Antibody Fv designs against an AsnC family transcriptional regulator

The target is an AsnC family transcriptional regulator from the Asgard group, possibly a single domain of it: MSRPTAFVMINAEIGEEEEVLRFLNEDIKVDEAYVVYGVYDLVCKVSSDTMKNLKDMVINQIRQAKGVRSTLTMVIVSK

The starting antibody Fv, numbered sequentially along each chain, is: VH: QVQLVQSGAEVKKPGASVKVSCKASGYNFILYRMHWVRQAPGQGLEWMGRIILHIGDTKYAPRLQDRVTMTRDTSTSTVYMELSSLRSEDTAVYYCARGQQRDPDYWGQGTTVTVSS VL: DVVMTQSPLSLPVTLGQPASISCKSSQSLPKKYKYYYLNWFQQRPGQSPRRLIYEASNRDSGVPDRFSGSGSGTDFTLKISRVEAEDVGVYYCMQHLYDPPTFGQGTRLEIK

All structures and outcomes here come from computational predictions of the binding interface, not from measurement.

The first round puts proline in place of heavy-chain Gln101 and glycine in place of light-chain Lys34, and computed binding stays about level. Proline, which has no backbone NH, trades a backbone hydrogen bond to target Asp27 for packing against target Arg22 and Asp27. Light-chain position 34 only grazes target Glu18 with either residue. The starting design remains the incumbent, the best design so far.

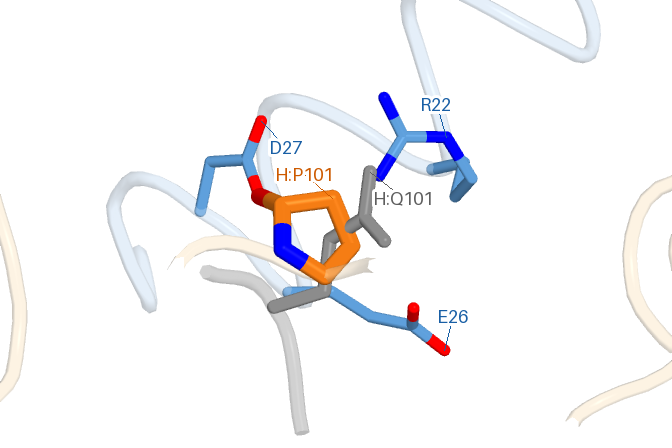
Proline (orange) in place of heavy-chain Gln101 (gray), with target Arg22, Glu26 and Asp27 (blue). Dashes in these pictures mark polar contacts in a single prediction; some don't hold up in repeat predictions, and the text doesn't count them.

Aspartate in place of light-chain Glu55 is expected to reduce affinity and is dropped. The glutamate has no steady contact with the target, and the variant cannot be placed reliably, so the contacts do not explain why a shorter acid fares worse.

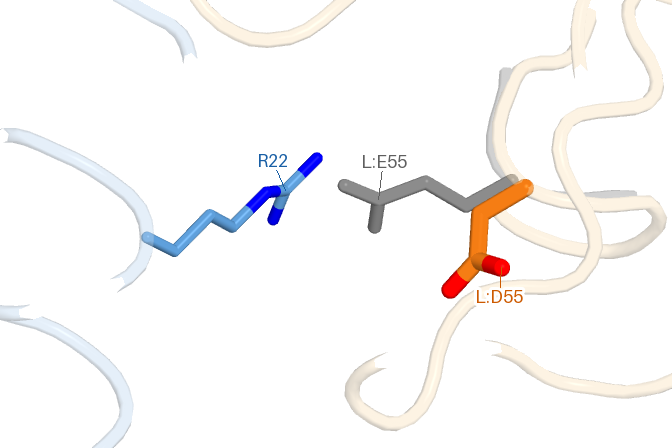
Aspartate in place of light-chain Glu55, overlaid on the incumbent's pose, with target Arg22.

Aspartate in place of heavy-chain Arg33, together with lysine in place of heavy-chain Gln101, is predicted to be harmful. In the incumbent, the arginine hydrogen-bonds to the backbone of target Glu26, and the glutamine's backbone bonds to target Asp27. The variant gives no trustworthy complex, and either edit could be responsible. Neither is kept.

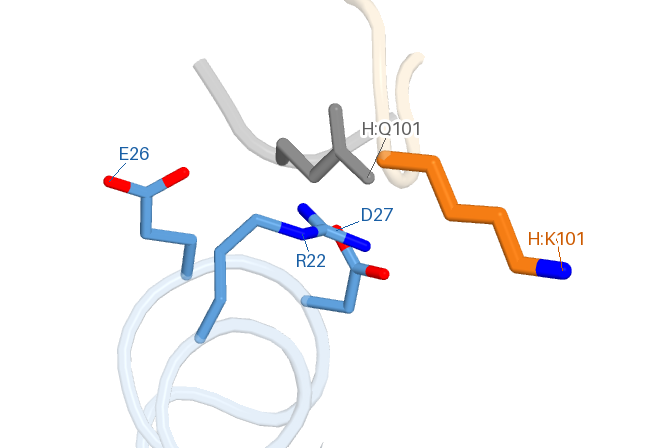
Lysine in place of heavy-chain Gln101, with target Arg22, Glu26 and Asp27.

With threonine in place of heavy-chain Ile55 and tryptophan in place of light-chain Tyr35, computed binding hardly moves. Threonine rests against target Arg3, whereas isoleucine lies against target Ser48. Tryptophan loses the tyrosine's hydrogen bond to target Glu19 and only brushes that residue and target Arg22. Meanwhile, heavy-chain Asp57 gains a salt bridge to target Arg3, and light-chain Lys34 settles against target Glu18. The gains and losses may cancel, and the incumbent stays.

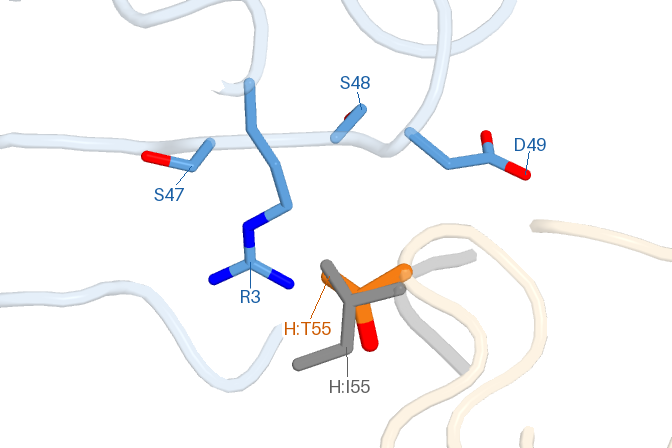
Threonine in place of heavy-chain Ile55, with target Arg3, Ser47, Ser48 and Asp49.

Arginine in place of heavy-chain Leu31 is predicted to be harmless but no help, and is not adopted. Both side chains lie against target Gln61, and the added charge finds no acidic partner. Heavy-chain Gln101 picks up contact with target Arg22, to no evident benefit.

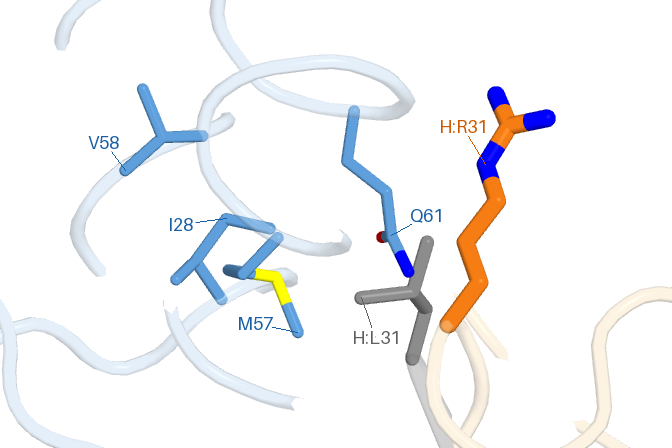
Arginine in place of heavy-chain Leu31, with target Ile28, Met57, Val58 and Gln61.

Lysine in place of heavy-chain Ile55 is expected to enhance affinity. Where isoleucine simply touches target Ser48, lysine forms a salt bridge with target Asp31 and a hydrogen bond to the backbone of target Lys29. It also lies against target Arg3 and bonds to it through its own backbone, while heavy-chain Asp57 gains a salt bridge to that arginine. These polar links appear to outweigh the loss of light-chain Tyr35's packing against target Glu19 and some crowding of positive charges, with the new lysine near target Arg3 and heavy-chain Arg33 near target Lys29. This design becomes the incumbent.

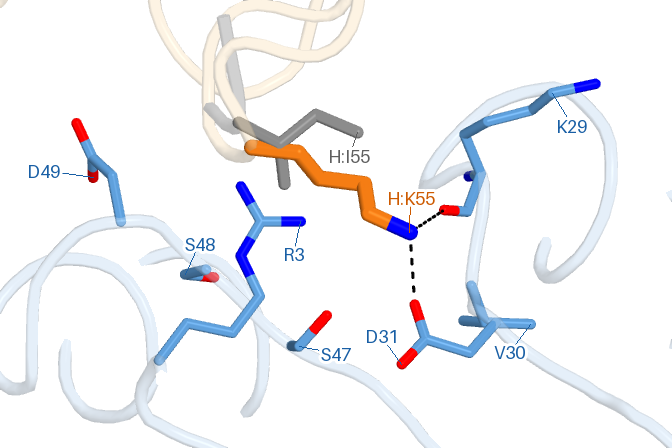
Lysine in place of heavy-chain Ile55, with target Arg3, Lys29, Asp31 and Ser48.

The next round puts leucine in place of light-chain Lys34 and histidine in place of light-chain Tyr37. Computed binding goes down sharply, with no dependable pose, and both edits are discarded. The lysine only skims target Glu18, whereas the tyrosine presses against target Glu26 and hydrogen-bonds to it. The shorter histidine may fail to reach that acid, although the paired edits leave the cause open.

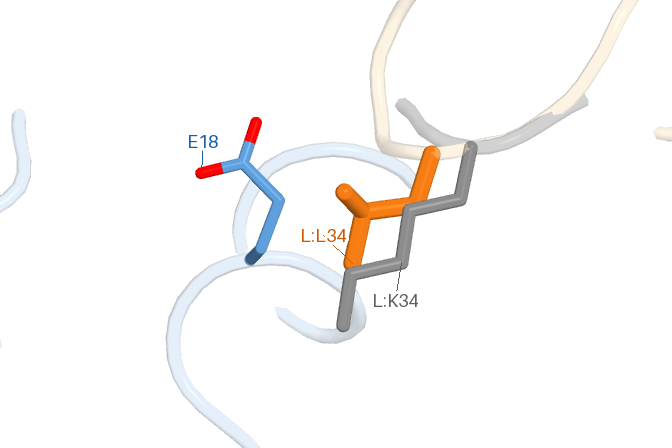
Leucine in place of light-chain Lys34, with target Glu18.

Leucine in place of heavy-chain Ile30, with methionine in place of heavy-chain Arg33, is predicted to be very harmful, so the incumbent stands. The isoleucine fits against target Asn53 and Met57, and leucine's different branching may disturb that fit. Methionine's side chain cannot donate arginine's hydrogen bond to the backbone of target Glu26. Both explanations are tentative, since the variant's placement is uncertain.

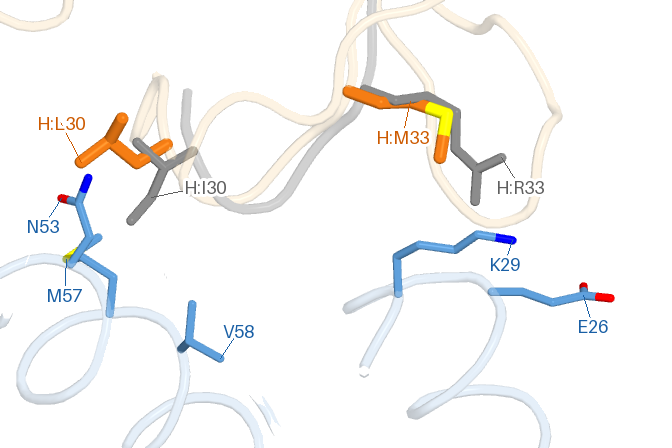
Leucine and methionine in place of heavy-chain Ile30 and Arg33, overlaid on the incumbent's pose, with target Glu26, Lys29, Asn53 and Met57.

Histidine in place of heavy-chain Ile30 and glutamine in place of heavy-chain Lys55 are together expected to reduce affinity greatly, and are set aside. Histidine brings a polar ring to the position beside target Asn53 and Met57, and neutral glutamine cannot keep the salt bridge to target Asp31. No reliable complex emerges, and the two effects cannot be separated.

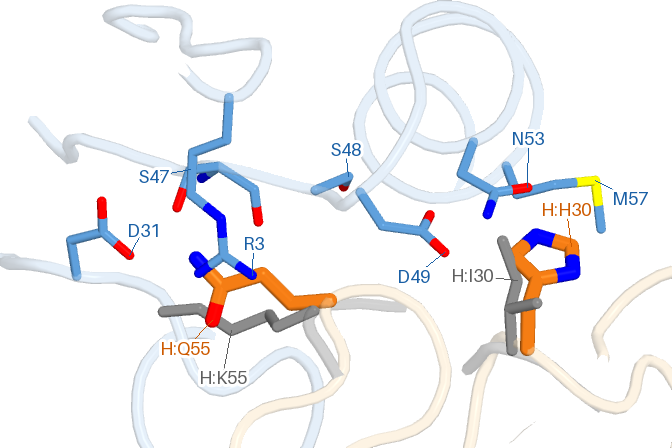
Histidine and glutamine in place of heavy-chain Ile30 and Lys55, overlaid on the incumbent's pose, with target Arg3, Asp31, Asn53 and Met57.

When aspartate in place of heavy-chain Arg33 is tried alone, computed binding goes down steeply. The variant has no convincing pose and is rejected. Arginine's closeness to target Lys29 might make an acid look attractive here, but aspartate is short and cannot donate a hydrogen bond to the backbone of target Glu26. A need for that long donor would fit every variant tried at this position, including the paired methionine edit.

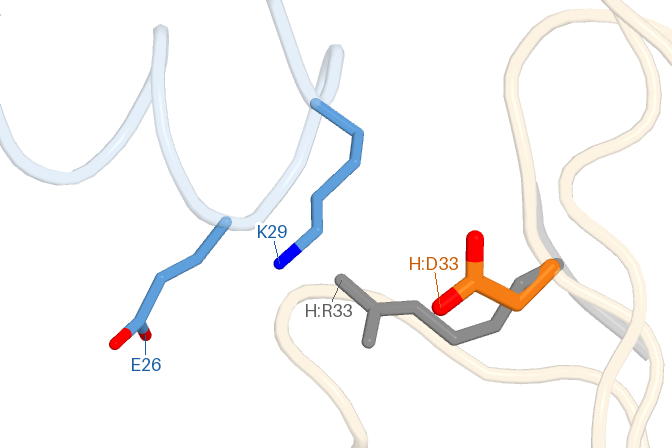
Aspartate in place of heavy-chain Arg33, overlaid on the incumbent's pose, with target Glu26 and Lys29.

Glutamine in place of heavy-chain Asp57, combined with phenylalanine in place of light-chain Tyr33, is predicted to be severely harmful and is not retained. The first edit removes the charge that pairs with target Arg3. The second keeps an aromatic ring but removes the hydroxyl, the likely source of the hydrogen bond to target Asn25. Either loss could matter, and the variant cannot be positioned with confidence.

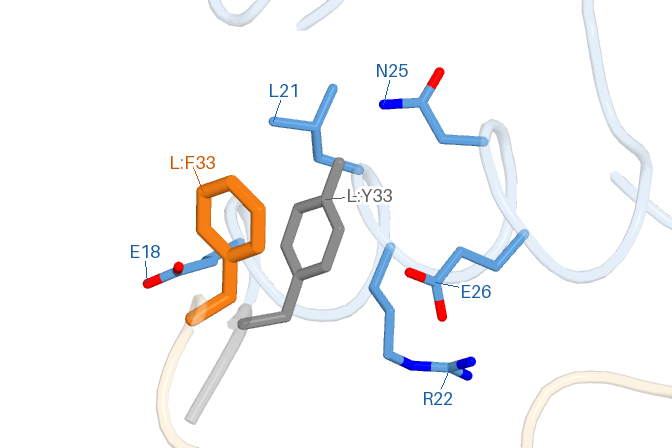
Phenylalanine in place of light-chain Tyr33, overlaid on the incumbent's pose, with target Leu21, Arg22, Asn25 and Glu26.

Methionine in place of light-chain Tyr33, on its own, is expected to reduce affinity by a wide margin, leaving the incumbent unchanged. Tyrosine lies across target Leu21, Arg22 and Glu26 and hydrogen-bonds to Asn25 on the same helix. The variant's binding mode is unresolved, but flexible methionine probably replaces neither the flat ring nor its polar tip. Both replacements tried here lack the hydroxyl.

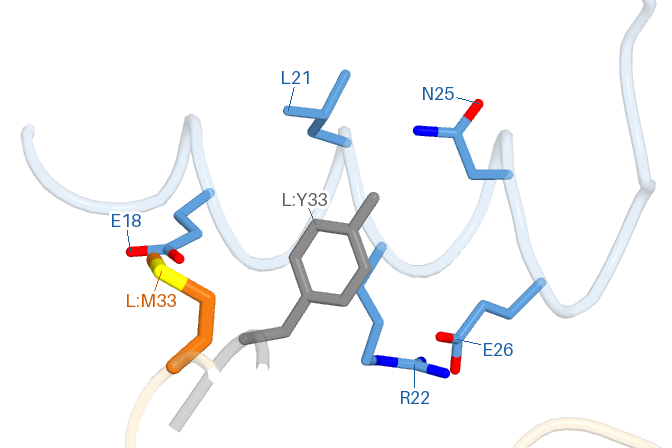
Methionine in place of light-chain Tyr33, overlaid on the incumbent's pose, with target Leu21, Arg22, Asn25 and Glu26.

With serine in place of heavy-chain Gln101 and alanine in place of light-chain Asp60, computed binding goes up. Serine keeps the backbone bond to target Asp27 and exchanges glutamine's packing against target Arg22 and Asp27 for hydrogen bonds to both, as suits a hydroxyl that can donate and accept. Light-chain position 60 has no lasting target contact before or after. Serine offers the more visible explanation, but its effect is not isolated. Both edits enter the incumbent.

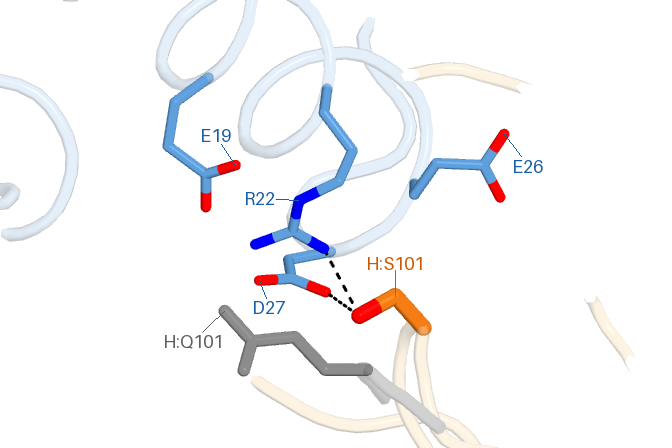
Serine in place of heavy-chain Gln101, with target Glu19, Arg22, Glu26 and Asp27.

Arginine in place of both heavy-chain Leu31 and heavy-chain Ser101 is predicted to be helpful, and the pair is carried forward. The leucine rests against target Met57 and Gln61; its replacement stays against Gln61, hydrogen-bonds to it and forms a salt bridge with target Asp27. Heavy-chain Arg101 gives up serine's hydrogen bonds for its own salt bridge to that aspartate, and lies against target Arg22 despite their like charges. Heavy-chain Gln100 also gains a hydrogen bond to target Asp27, heavy-chain Asn28 and Ile30 reach target Asp56, and heavy-chain Arg50 no longer crowds target Lys29. Since heavy-chain Arg31 alone makes little difference in the earlier round, any benefit from it may depend on the changed surroundings.

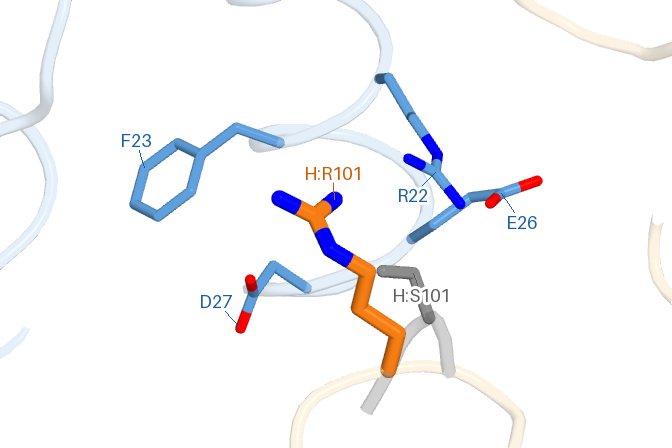
Arginine in place of heavy-chain Ser101, with target Arg22, Phe23, Glu26 and Asp27.

Tyrosine in place of heavy-chain Arg31, with leucine in place of heavy-chain His54, is expected to reduce affinity, and neither is kept. The arginine's links to target Asp27 and Gln61 disappear, as do the histidine's hydrogen bonds to target Ser48 and the backbones of target Ile28 and Asp49. The antibody shifts, bringing both new side chains against target Phe23, and the tyrosine bonds to the backbone of target Asn60. Heavy-chain Arg33 gains salt bridges to target Glu26 and Asp27 but approaches target Arg22, while heavy-chain Asn28 and Ile30 lose hold of target Asp56. The new contacts apparently do not repay the lost polar network.

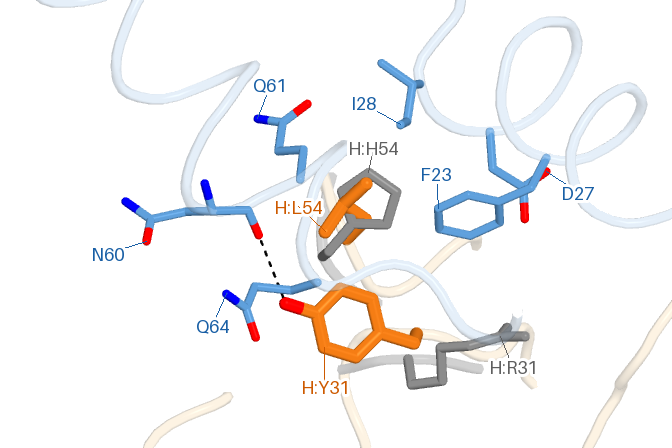
Tyrosine and leucine in place of heavy-chain Arg31 and His54, with the incumbent overlaid on the new pose and target Phe23, Asp27, Ile28, Asn60 and Gln61 shown.

The best design overall carries heavy-chain Arg31, Lys55 and Arg101 and light-chain Ala60. Its computed binding is far better than that of the start, though its modelled interface is only moderately certain. Its sequence is: VH: QVQLVQSGAEVKKPGASVKVSCKASGYNFIRYRMHWVRQAPGQGLEWMGRIILHKGDTKYAPRLQDRVTMTRDTSTSTVYMELSSLRSEDTAVYYCARGQRRDPDYWGQGTTVTVSS VL: DVVMTQSPLSLPVTLGQPASISCKSSQSLPKKYKYYYLNWFQQRPGQSPRRLIYEASNRASGVPDRFSGSGSGTDFTLKISRVEAEDVGVYYCMQHLYDPPTFGQGTRLEIK

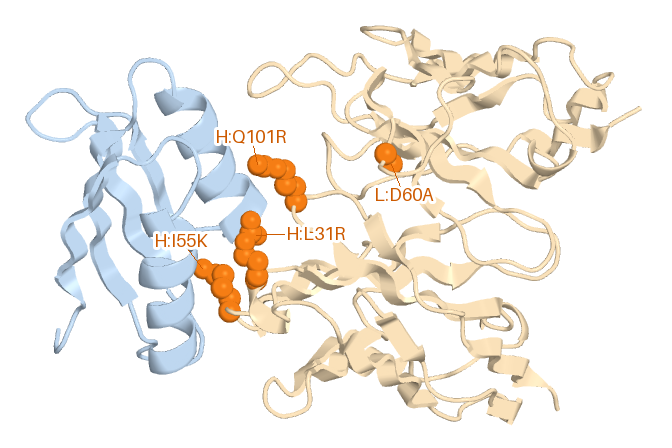
The whole final complex, with the target pale blue, the antibody pale orange and side chains that differ from the start as orange spheres.

Against this target, the predictions favor long, positive side chains that reach its acids: heavy-chain Lys55 at target Asp31, the only gain traced to a single edit, and heavy-chain Arg31 and Arg101 together at target Asp27. They also strongly favor keeping heavy-chain Arg33 as a donor to the backbone of target Glu26, and light-chain Tyr33 as a polar aromatic against the target helix around Asn25. Light-chain Glu55, which pairs with target Arg22 in the final model, is preferred over the shorter aspartate.

On the weaker evidence of paired edits, the predictions favor a branched hydrophobic side chain, isoleucine, at heavy-chain position 30, hydrogen-bonding rings at heavy-chain His54 and light-chain Tyr37, and the acid of heavy-chain Asp57 opposite target Arg3. They argue against trading these polar contacts for hydrophobic bulk, and against removing a hydrogen-bonding arginine or lysine merely because a like charge sits nearby.